# Editing a nanobody against an archaeal arsenate reductase

The starting design is a nanobody that sits against an archaeal arsenate reductase (glutaredoxin). Its CDR2 lies along a target strand and reaches a neighbouring helix, CDR1 and CDR3 gather around a loop, and a few framework residues extend the interface.

Target sequence: MRLYHNPRCSKSRQALALLNERDIDFEVYLYLKVGISEDDIDLLSSLDGIIRKNDLEKDSNIDFSDNEEVSKLLKTQPKLLQRPILVLGDKAVIGRPPENILTLLHDA

Starting design: QVQLVESGGGLVQAGGSLRLSCAASGRTSDIYAVGWFRQAPGKERDIVAAIILDVGATYYADSVKGRFTISRDNAKNTVYLQMNSLKPEDTAVYYCNALVYREDVGEFYESWGQGTQVTVSS

All structures and outcomes here are a model's predictions, plausible but untested by experiment. Residues are numbered sequentially along each chain, not by an antibody scheme.

In CDR2, binder Thr58 makes a backbone hydrogen bond with target Val28, while binder Tyr59 covers target Val28, Tyr29, Leu30 and Val34. Binder Val55 rests on Leu16 and Asn20 of the target helix. In CDR1, Tyr32 hydrogen-bonds to target His5 and lies against Pro7 and Arg13, and in CDR3, Phe108 and Glu110 engage target Arg8.

Every edit is in the binder, and each mutant is built on, and compared with, the best design so far.

## 1. Tyr32Ser + Tyr59Arg

What happens when tyrosines in CDR1 and CDR2 become serine and arginine?

Result: Predicted binding is greatly reduced, and the model cannot place the mutant reliably. Serine is probably too short to reach target His5, and charged arginine may suit the greasy patch around target Val28 and Leu30 poorly. Either edit could be responsible.

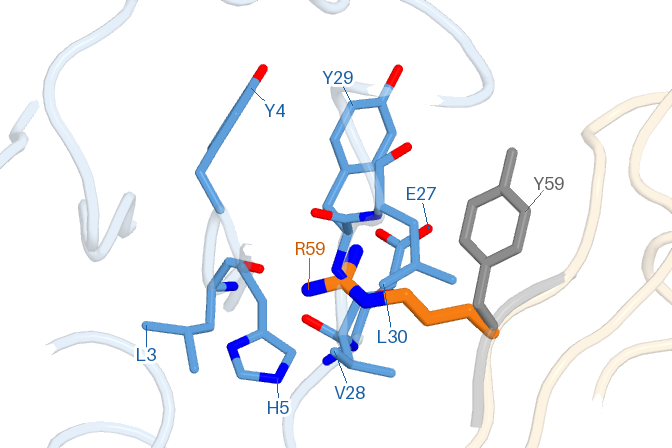
Tyr59Arg, overlaid on the earlier pose near target Val28, Tyr29 and Leu30, with the old side chain gray, the new one orange and target residues blue. Only one of the repeated predictions is pictured each time, with dashes for its possible hydrogen bonds; the text goes by what most predictions agree on, which may be fewer bonds.

## 2. Asp30Asn + Leu53Ile

Does it matter if CDR1 loses a charge and a CDR2 side chain changes its branching?

Result: Predicted binding is improved, and both edits are carried forward. Neither position touches the target consistently, before or after, so the contacts do not explain the gain.

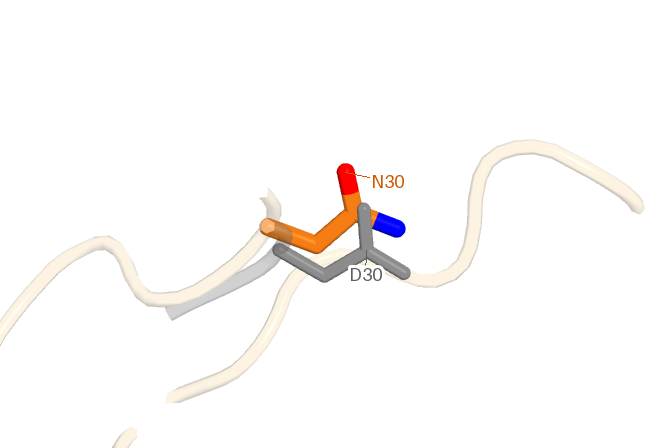
Asp30Asn, with no target residue close enough to draw.

## 3. Ile52Lys + Leu99Tyr

How do a lysine in CDR2 and a tyrosine in CDR3 fare?

Result: The modelled interaction gets much weaker, with no dependable pose. Binder Ile52 only grazes target His5, Leu16 and Val28, and binder Leu99 rests on target Pro7. Lysine may bring a charge into largely nonpolar surroundings, or tyrosine may crowd the proline.

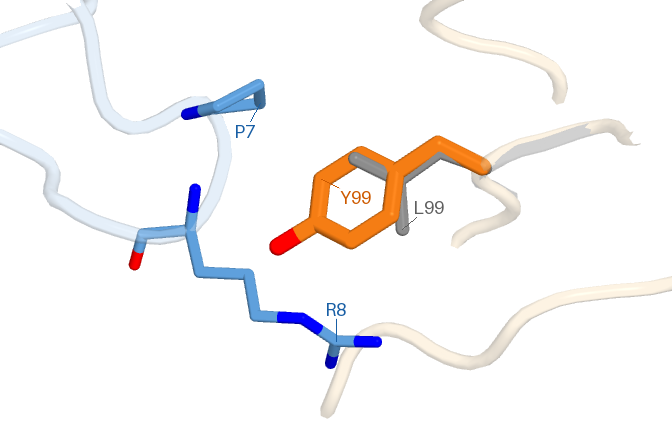
Leu99Tyr, overlaid on the earlier pose beside target Pro7 and Arg8.

## 4. Tyr59His + Phe108Leu

What if aromatic residues in CDR2 and CDR3 become somewhat smaller?

Result: Predicted affinity is lower. Histidine keeps the tyrosine's neighbours and adds hydrogen bonds to the target backbone at Val28 and Leu30. Leucine keeps the backbone hydrogen bond to target Arg8 but lies against Pro7 and Arg8 instead of Arg13. Binder Glu110 also loses its salt bridge to target Arg8, and these losses may outweigh the new bonds.

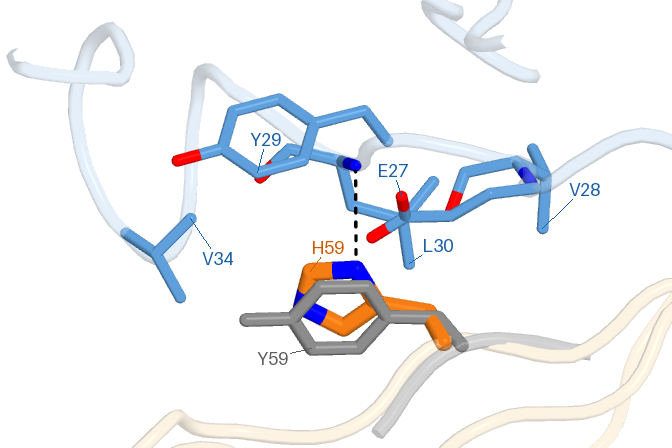
Tyr59His beside target Val28, Tyr29, Leu30 and Val34.

## 5. Tyr59Ile + Phe108Ala

And if the same positions take isoleucine and alanine?

Result: By the model, this mutant is far less likely to bind, and its placement is uncertain. It gives up one ring lying over the target strand and another against target Arg13, probably surrendering contact surface at both sites.

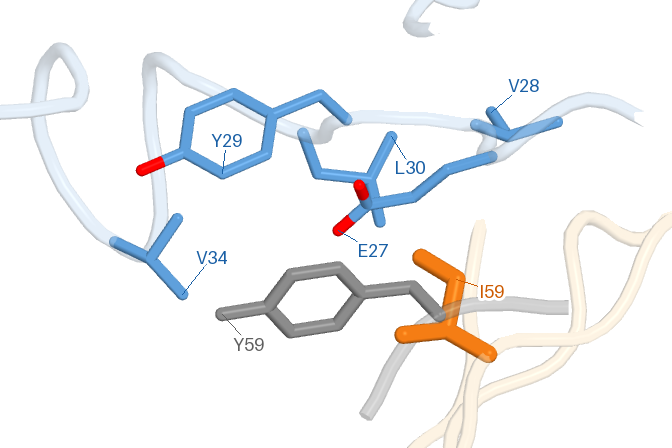
Tyr59Ile with target Val28, Tyr29, Leu30 and Val34.

## 6. Ala50Gly + Thr58Arg

What comes of placing glycine and arginine in CDR2?

Result: Predicted binding is sharply reduced, and no clear pose emerges. Binder Ala50 only brushes target Leu30, while binder Thr58 pairs its backbone with target Val28. Glycine's flexibility or arginine's bulk and charge might unsettle that pairing.

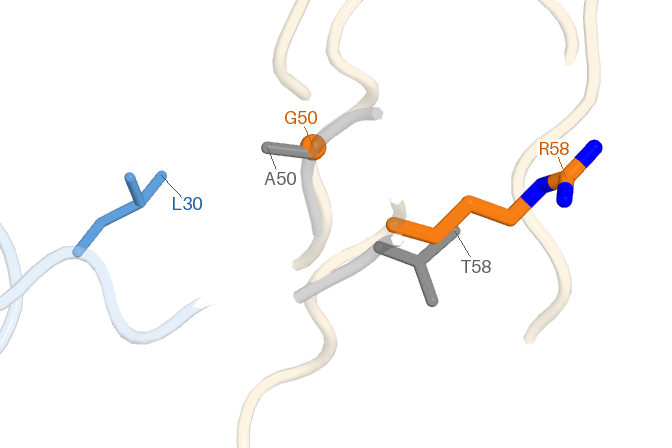
Ala50Gly + Thr58Arg near target Leu30.

## 7. Val55Tyr + Phe108Trp

How does the design respond to larger side chains in CDR2 and CDR3?

Result: The modelled interaction gets stronger, and both edits are kept. Tyrosine retains target Leu16 and Asn20 and adds Ala17, covering more of the helix. Tryptophan lies against target Arg8 and Arg13, though the backbone hydrogen bond to Arg8 is gone. Broad rings generally pair well with arginine, but either edit could supply the gain.

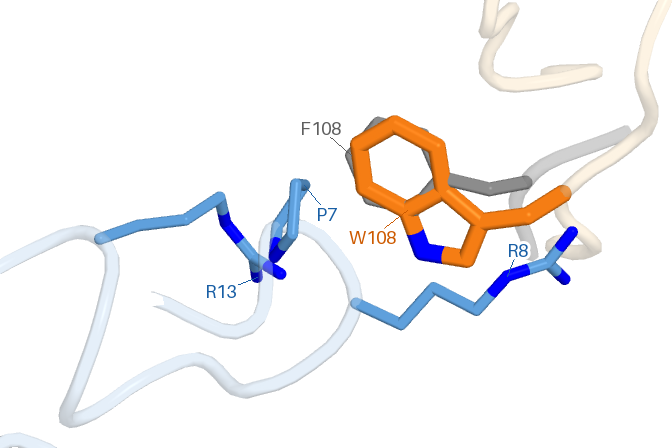
Phe108Trp among target Pro7, Arg8 and Arg13.

## 8. Tyr32Phe + Tyr59Ser

What if the CDR1 tyrosine sheds its hydroxyl and the CDR2 tyrosine at position 59 its ring?

Result: Predicted affinity is much lower, and the model finds no convincing arrangement. Phenylalanine lacks the hydroxyl that could bond to target His5, and serine is probably too small to cover target Val28, Tyr29, Leu30 and Val34. The two effects cannot be separated.

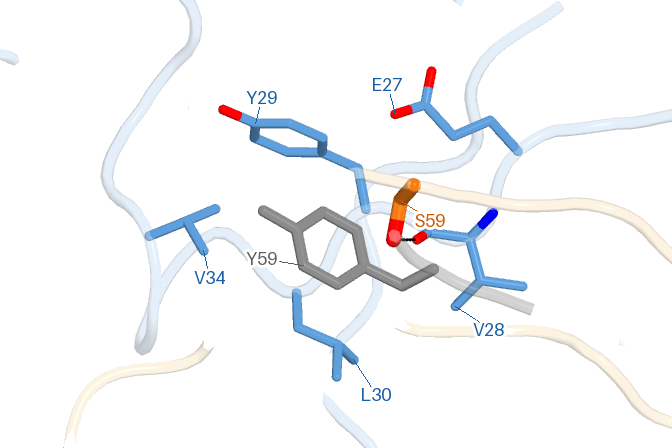
Tyr59Ser facing target Val28, Tyr29, Leu30 and Val34.

## 9. Glu110Thr

What does exchanging a CDR3 glutamate for threonine do?

Result: Predicted binding is reduced. In the best design so far, Glu110 forms salt bridges with target Arg8 and Lys33, whereas threonine hardly reaches Arg8. This suggests that a negative charge is useful between these positive target residues.

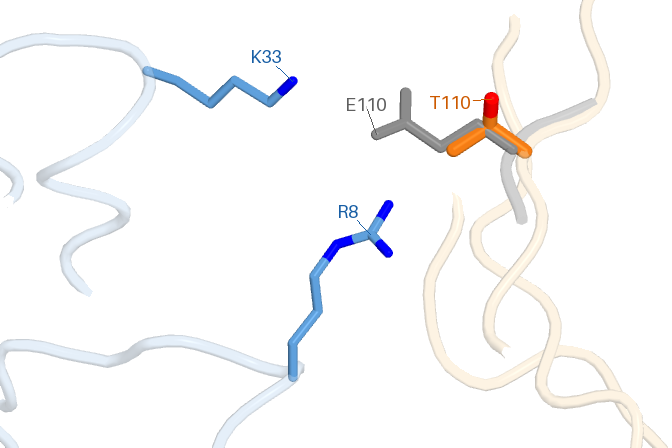
Glu110Thr with target Arg8 and Lys33.

## 10. Tyr55Thr

How does threonine compare with tyrosine at this CDR2 position?

Result: The modelled interaction becomes far weaker. Threonine still meets target Leu16 and Asn20 but no longer Ala17. A small polar side chain probably buries much less of this partly hydrophobic helix face than a ring does.

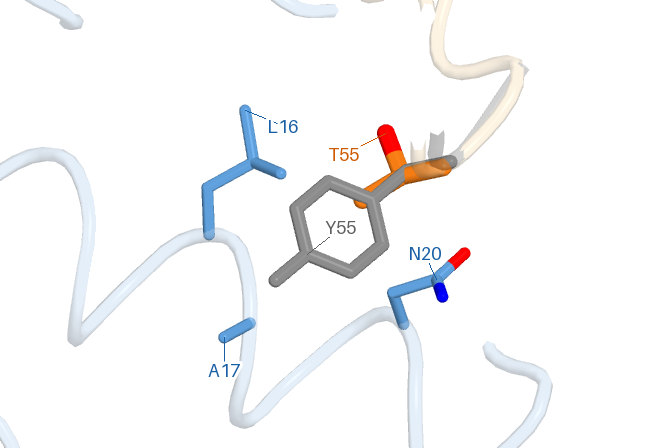
Tyr55Thr beside target Leu16, Ala17 and Asn20.

## 11. Ala33Met

What happens when a CDR1 alanine becomes methionine?

Result: Predicted affinity is higher, and the edit joins the best design so far. Alanine makes no lasting contact, while methionine reaches target Pro7 and Leu30. Its flexible, nonpolar chain appears to fill a space between two target loops.

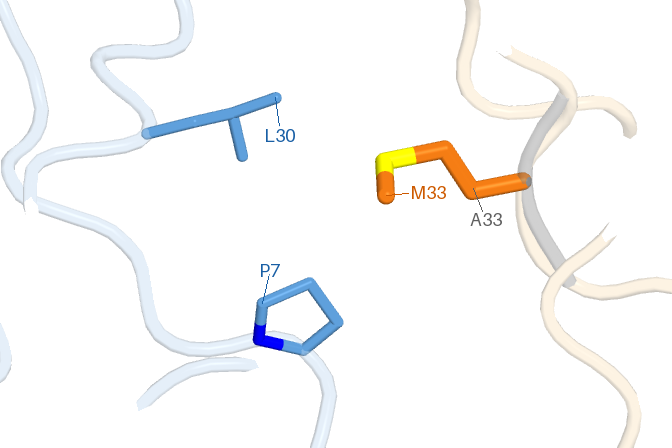
Ala33Met with target Pro7 and Leu30.

## 12. Thr58Val

Does swapping a hydroxyl for a methyl group in CDR2 make a difference?

Result: Predicted binding is essentially unchanged, and threonine stays. Both residues make the same hydrogen bond to target Val28. That bond joins two backbones, which probably explains why a similarly shaped side chain serves about as well.

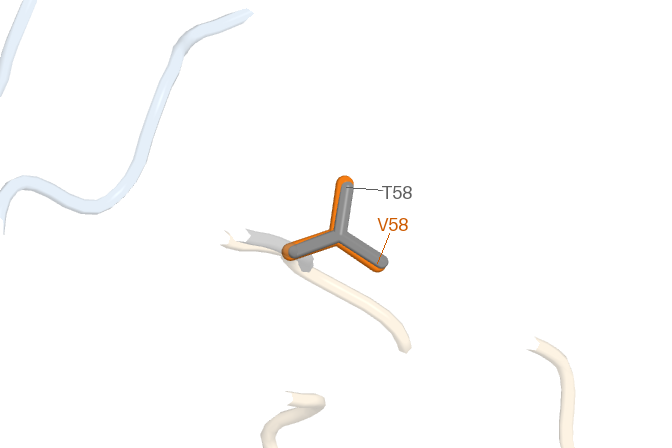
Thr58Val, with no target residue near enough to be shown.

## 13. Tyr32Leu + Tyr55Asn

How do leucine in CDR1 and asparagine in CDR2 compare with the tyrosines?

Result: The model makes binding far less likely and settles on no reliable pose. Leucine's side chain cannot hydrogen-bond to target His5, and asparagine offers little nonpolar surface to target Leu16 and Ala17. Both changes may contribute.

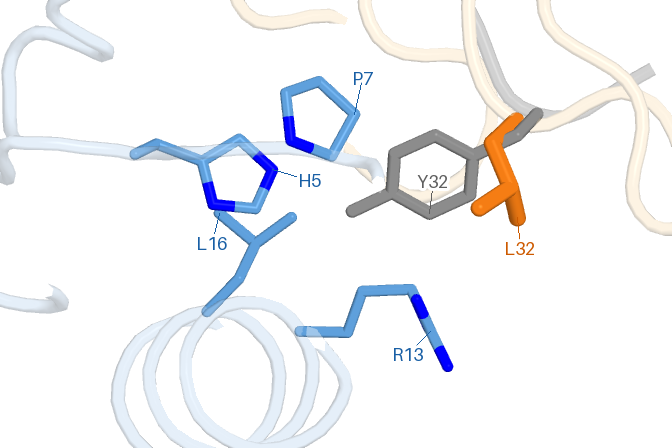
Tyr32Leu near target His5, Pro7, Arg13 and Leu16.

## 14. Tyr55Trp + Trp108Asn

What if CDR2 takes a tryptophan while CDR3 trades one for asparagine?

Result: Predicted binding is reduced. Binder Trp55 keeps the helix contacts and extends to target Glu21. Binder Asn108 hydrogen-bonds to target Arg8 but leaves Arg13. Elsewhere, binder Leu99 and Tyr101 pick up target Arg8 and Arg13 respectively, and binder Ala57 loses target Phe26. The new contacts may not repay the missing ring at 108, though neither edit is tested alone.

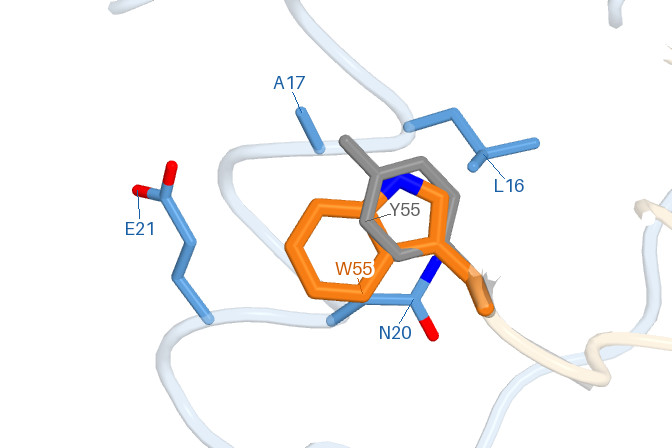
Tyr55Trp alongside target Leu16, Ala17, Asn20 and Glu21.

## 15. Met33Phe + Trp108Val

What follows from phenylalanine in CDR1 and valine in CDR3?

Result: Predicted affinity is far lower. Phenylalanine touches target Leu30 but not Pro7. Valine contacts target Arg8, with a backbone hydrogen bond, and leaves target Arg13 to binder Tyr101. Binder Tyr59 also loses target Tyr29, and binder Lys65 is no longer near target Arg2, hinting that the nanobody shifts.

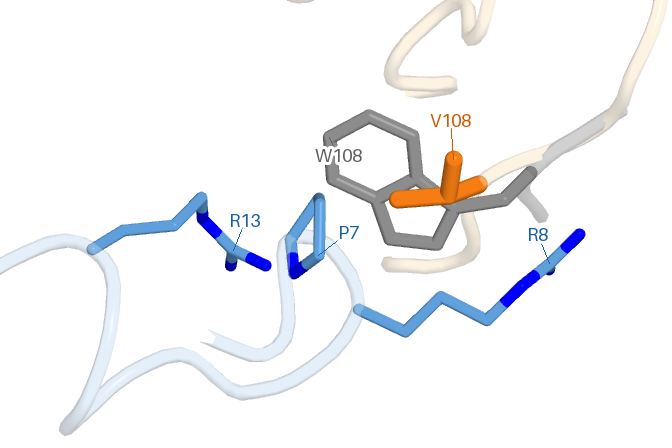
Trp108Val with target Pro7, Arg8 and Arg13.

## 16. Tyr32His

How does histidine perform in place of the CDR1 tyrosine?

Result: The modelled interaction gets weaker. Histidine stays against target Arg13 but loses both the hydrogen bond to His5 and the contact with Pro7. Tyrosine's greater length seems to let it serve all three.

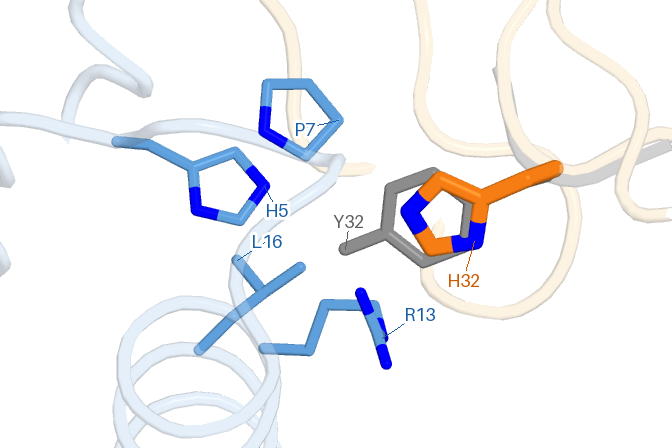
Tyr32His near target His5, Pro7, Arg13 and Leu16.

## 17. Ile53Leu + Asp104Gly

What if CDR2 regains its original leucine and CDR3 takes a glycine?

Result: Predicted affinity is about the same, and neither edit is adopted. Both positions lack persistent target contact in either form, consistent with the neutral outcome.

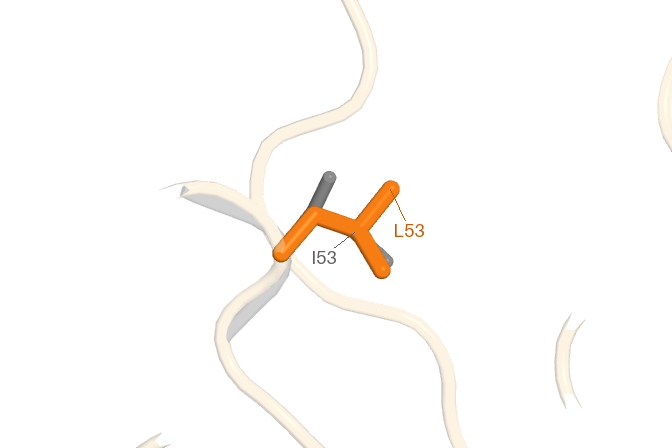
Ile53Leu, with no target residue within drawing range.

## 18. Thr58Ile + Tyr59Ile

What is the effect of adjacent isoleucines at these CDR2 positions?

Result: Predicted binding is greatly reduced. Binder position 58 loses its backbone hydrogen bond to target Val28, and binder Ile59 keeps only target Val28 and Leu30. Binder Ile52 and Ala57 also part from target Leu16 and Phe26 respectively, suggesting that CDR2 lifts away. Binder Lys65 leaves the like charge of target Arg2, apparently too little to compensate.

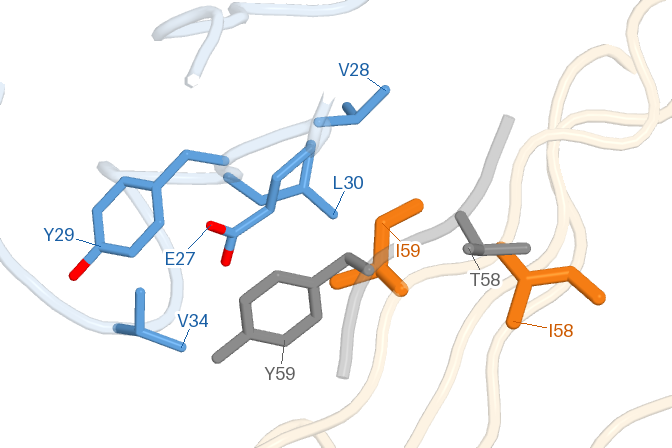
Thr58Ile + Tyr59Ile beside target Val28, Tyr29, Leu30 and Val34.

## Which design is best overall?

The best design is mutant 11, carrying Asp30Asn + Ala33Met + Leu53Ile + Val55Tyr + Phe108Trp. Its predicted binding is greatly improved over the start, and its interface is modelled with confidence.

Final design: QVQLVESGGGLVQAGGSLRLSCAASGRTSNIYMVGWFRQAPGKERDIVAAIIIDYGATYYADSVKGRFTISRDNAKNTVYLQMNSLKPEDTAVYYCNALVYREDVGEWYESWGQGTQVTVSS

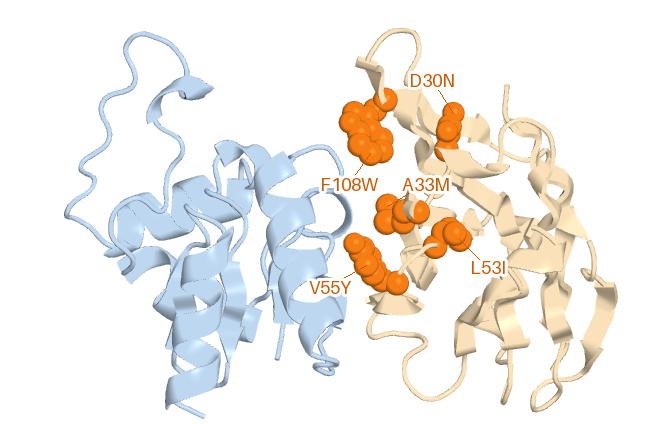
The final complex, with the target pale blue, the binder pale orange and side chains that differ from the start as orange spheres.

## What does this target want from a binder?

Along the target strand, the predictions favor a backbone hydrogen bond from binder position 58, where threonine or valine serves, and a tyrosine at 59 to cover target Val28, Tyr29, Leu30 and Val34. Against the helix, they favor a broad side chain such as tyrosine at binder position 55.

Around the target loops, they favor binder Tyr32 reaching target His5 and a flexible, nonpolar binder Met33 spanning target Pro7 and Leu30. Target Arg8 is best met by a negative charge at binder position 110, probably helped by a large ring at 108 that also covers target Arg13. The case for positions 59 and 108 is less direct, since neither is edited alone.

The predictions argue against shrinking these aromatic residues, neutralizing Glu110 or disturbing the backbone pairing, and more tentatively against long, positive side chains at binder positions 52 and 58.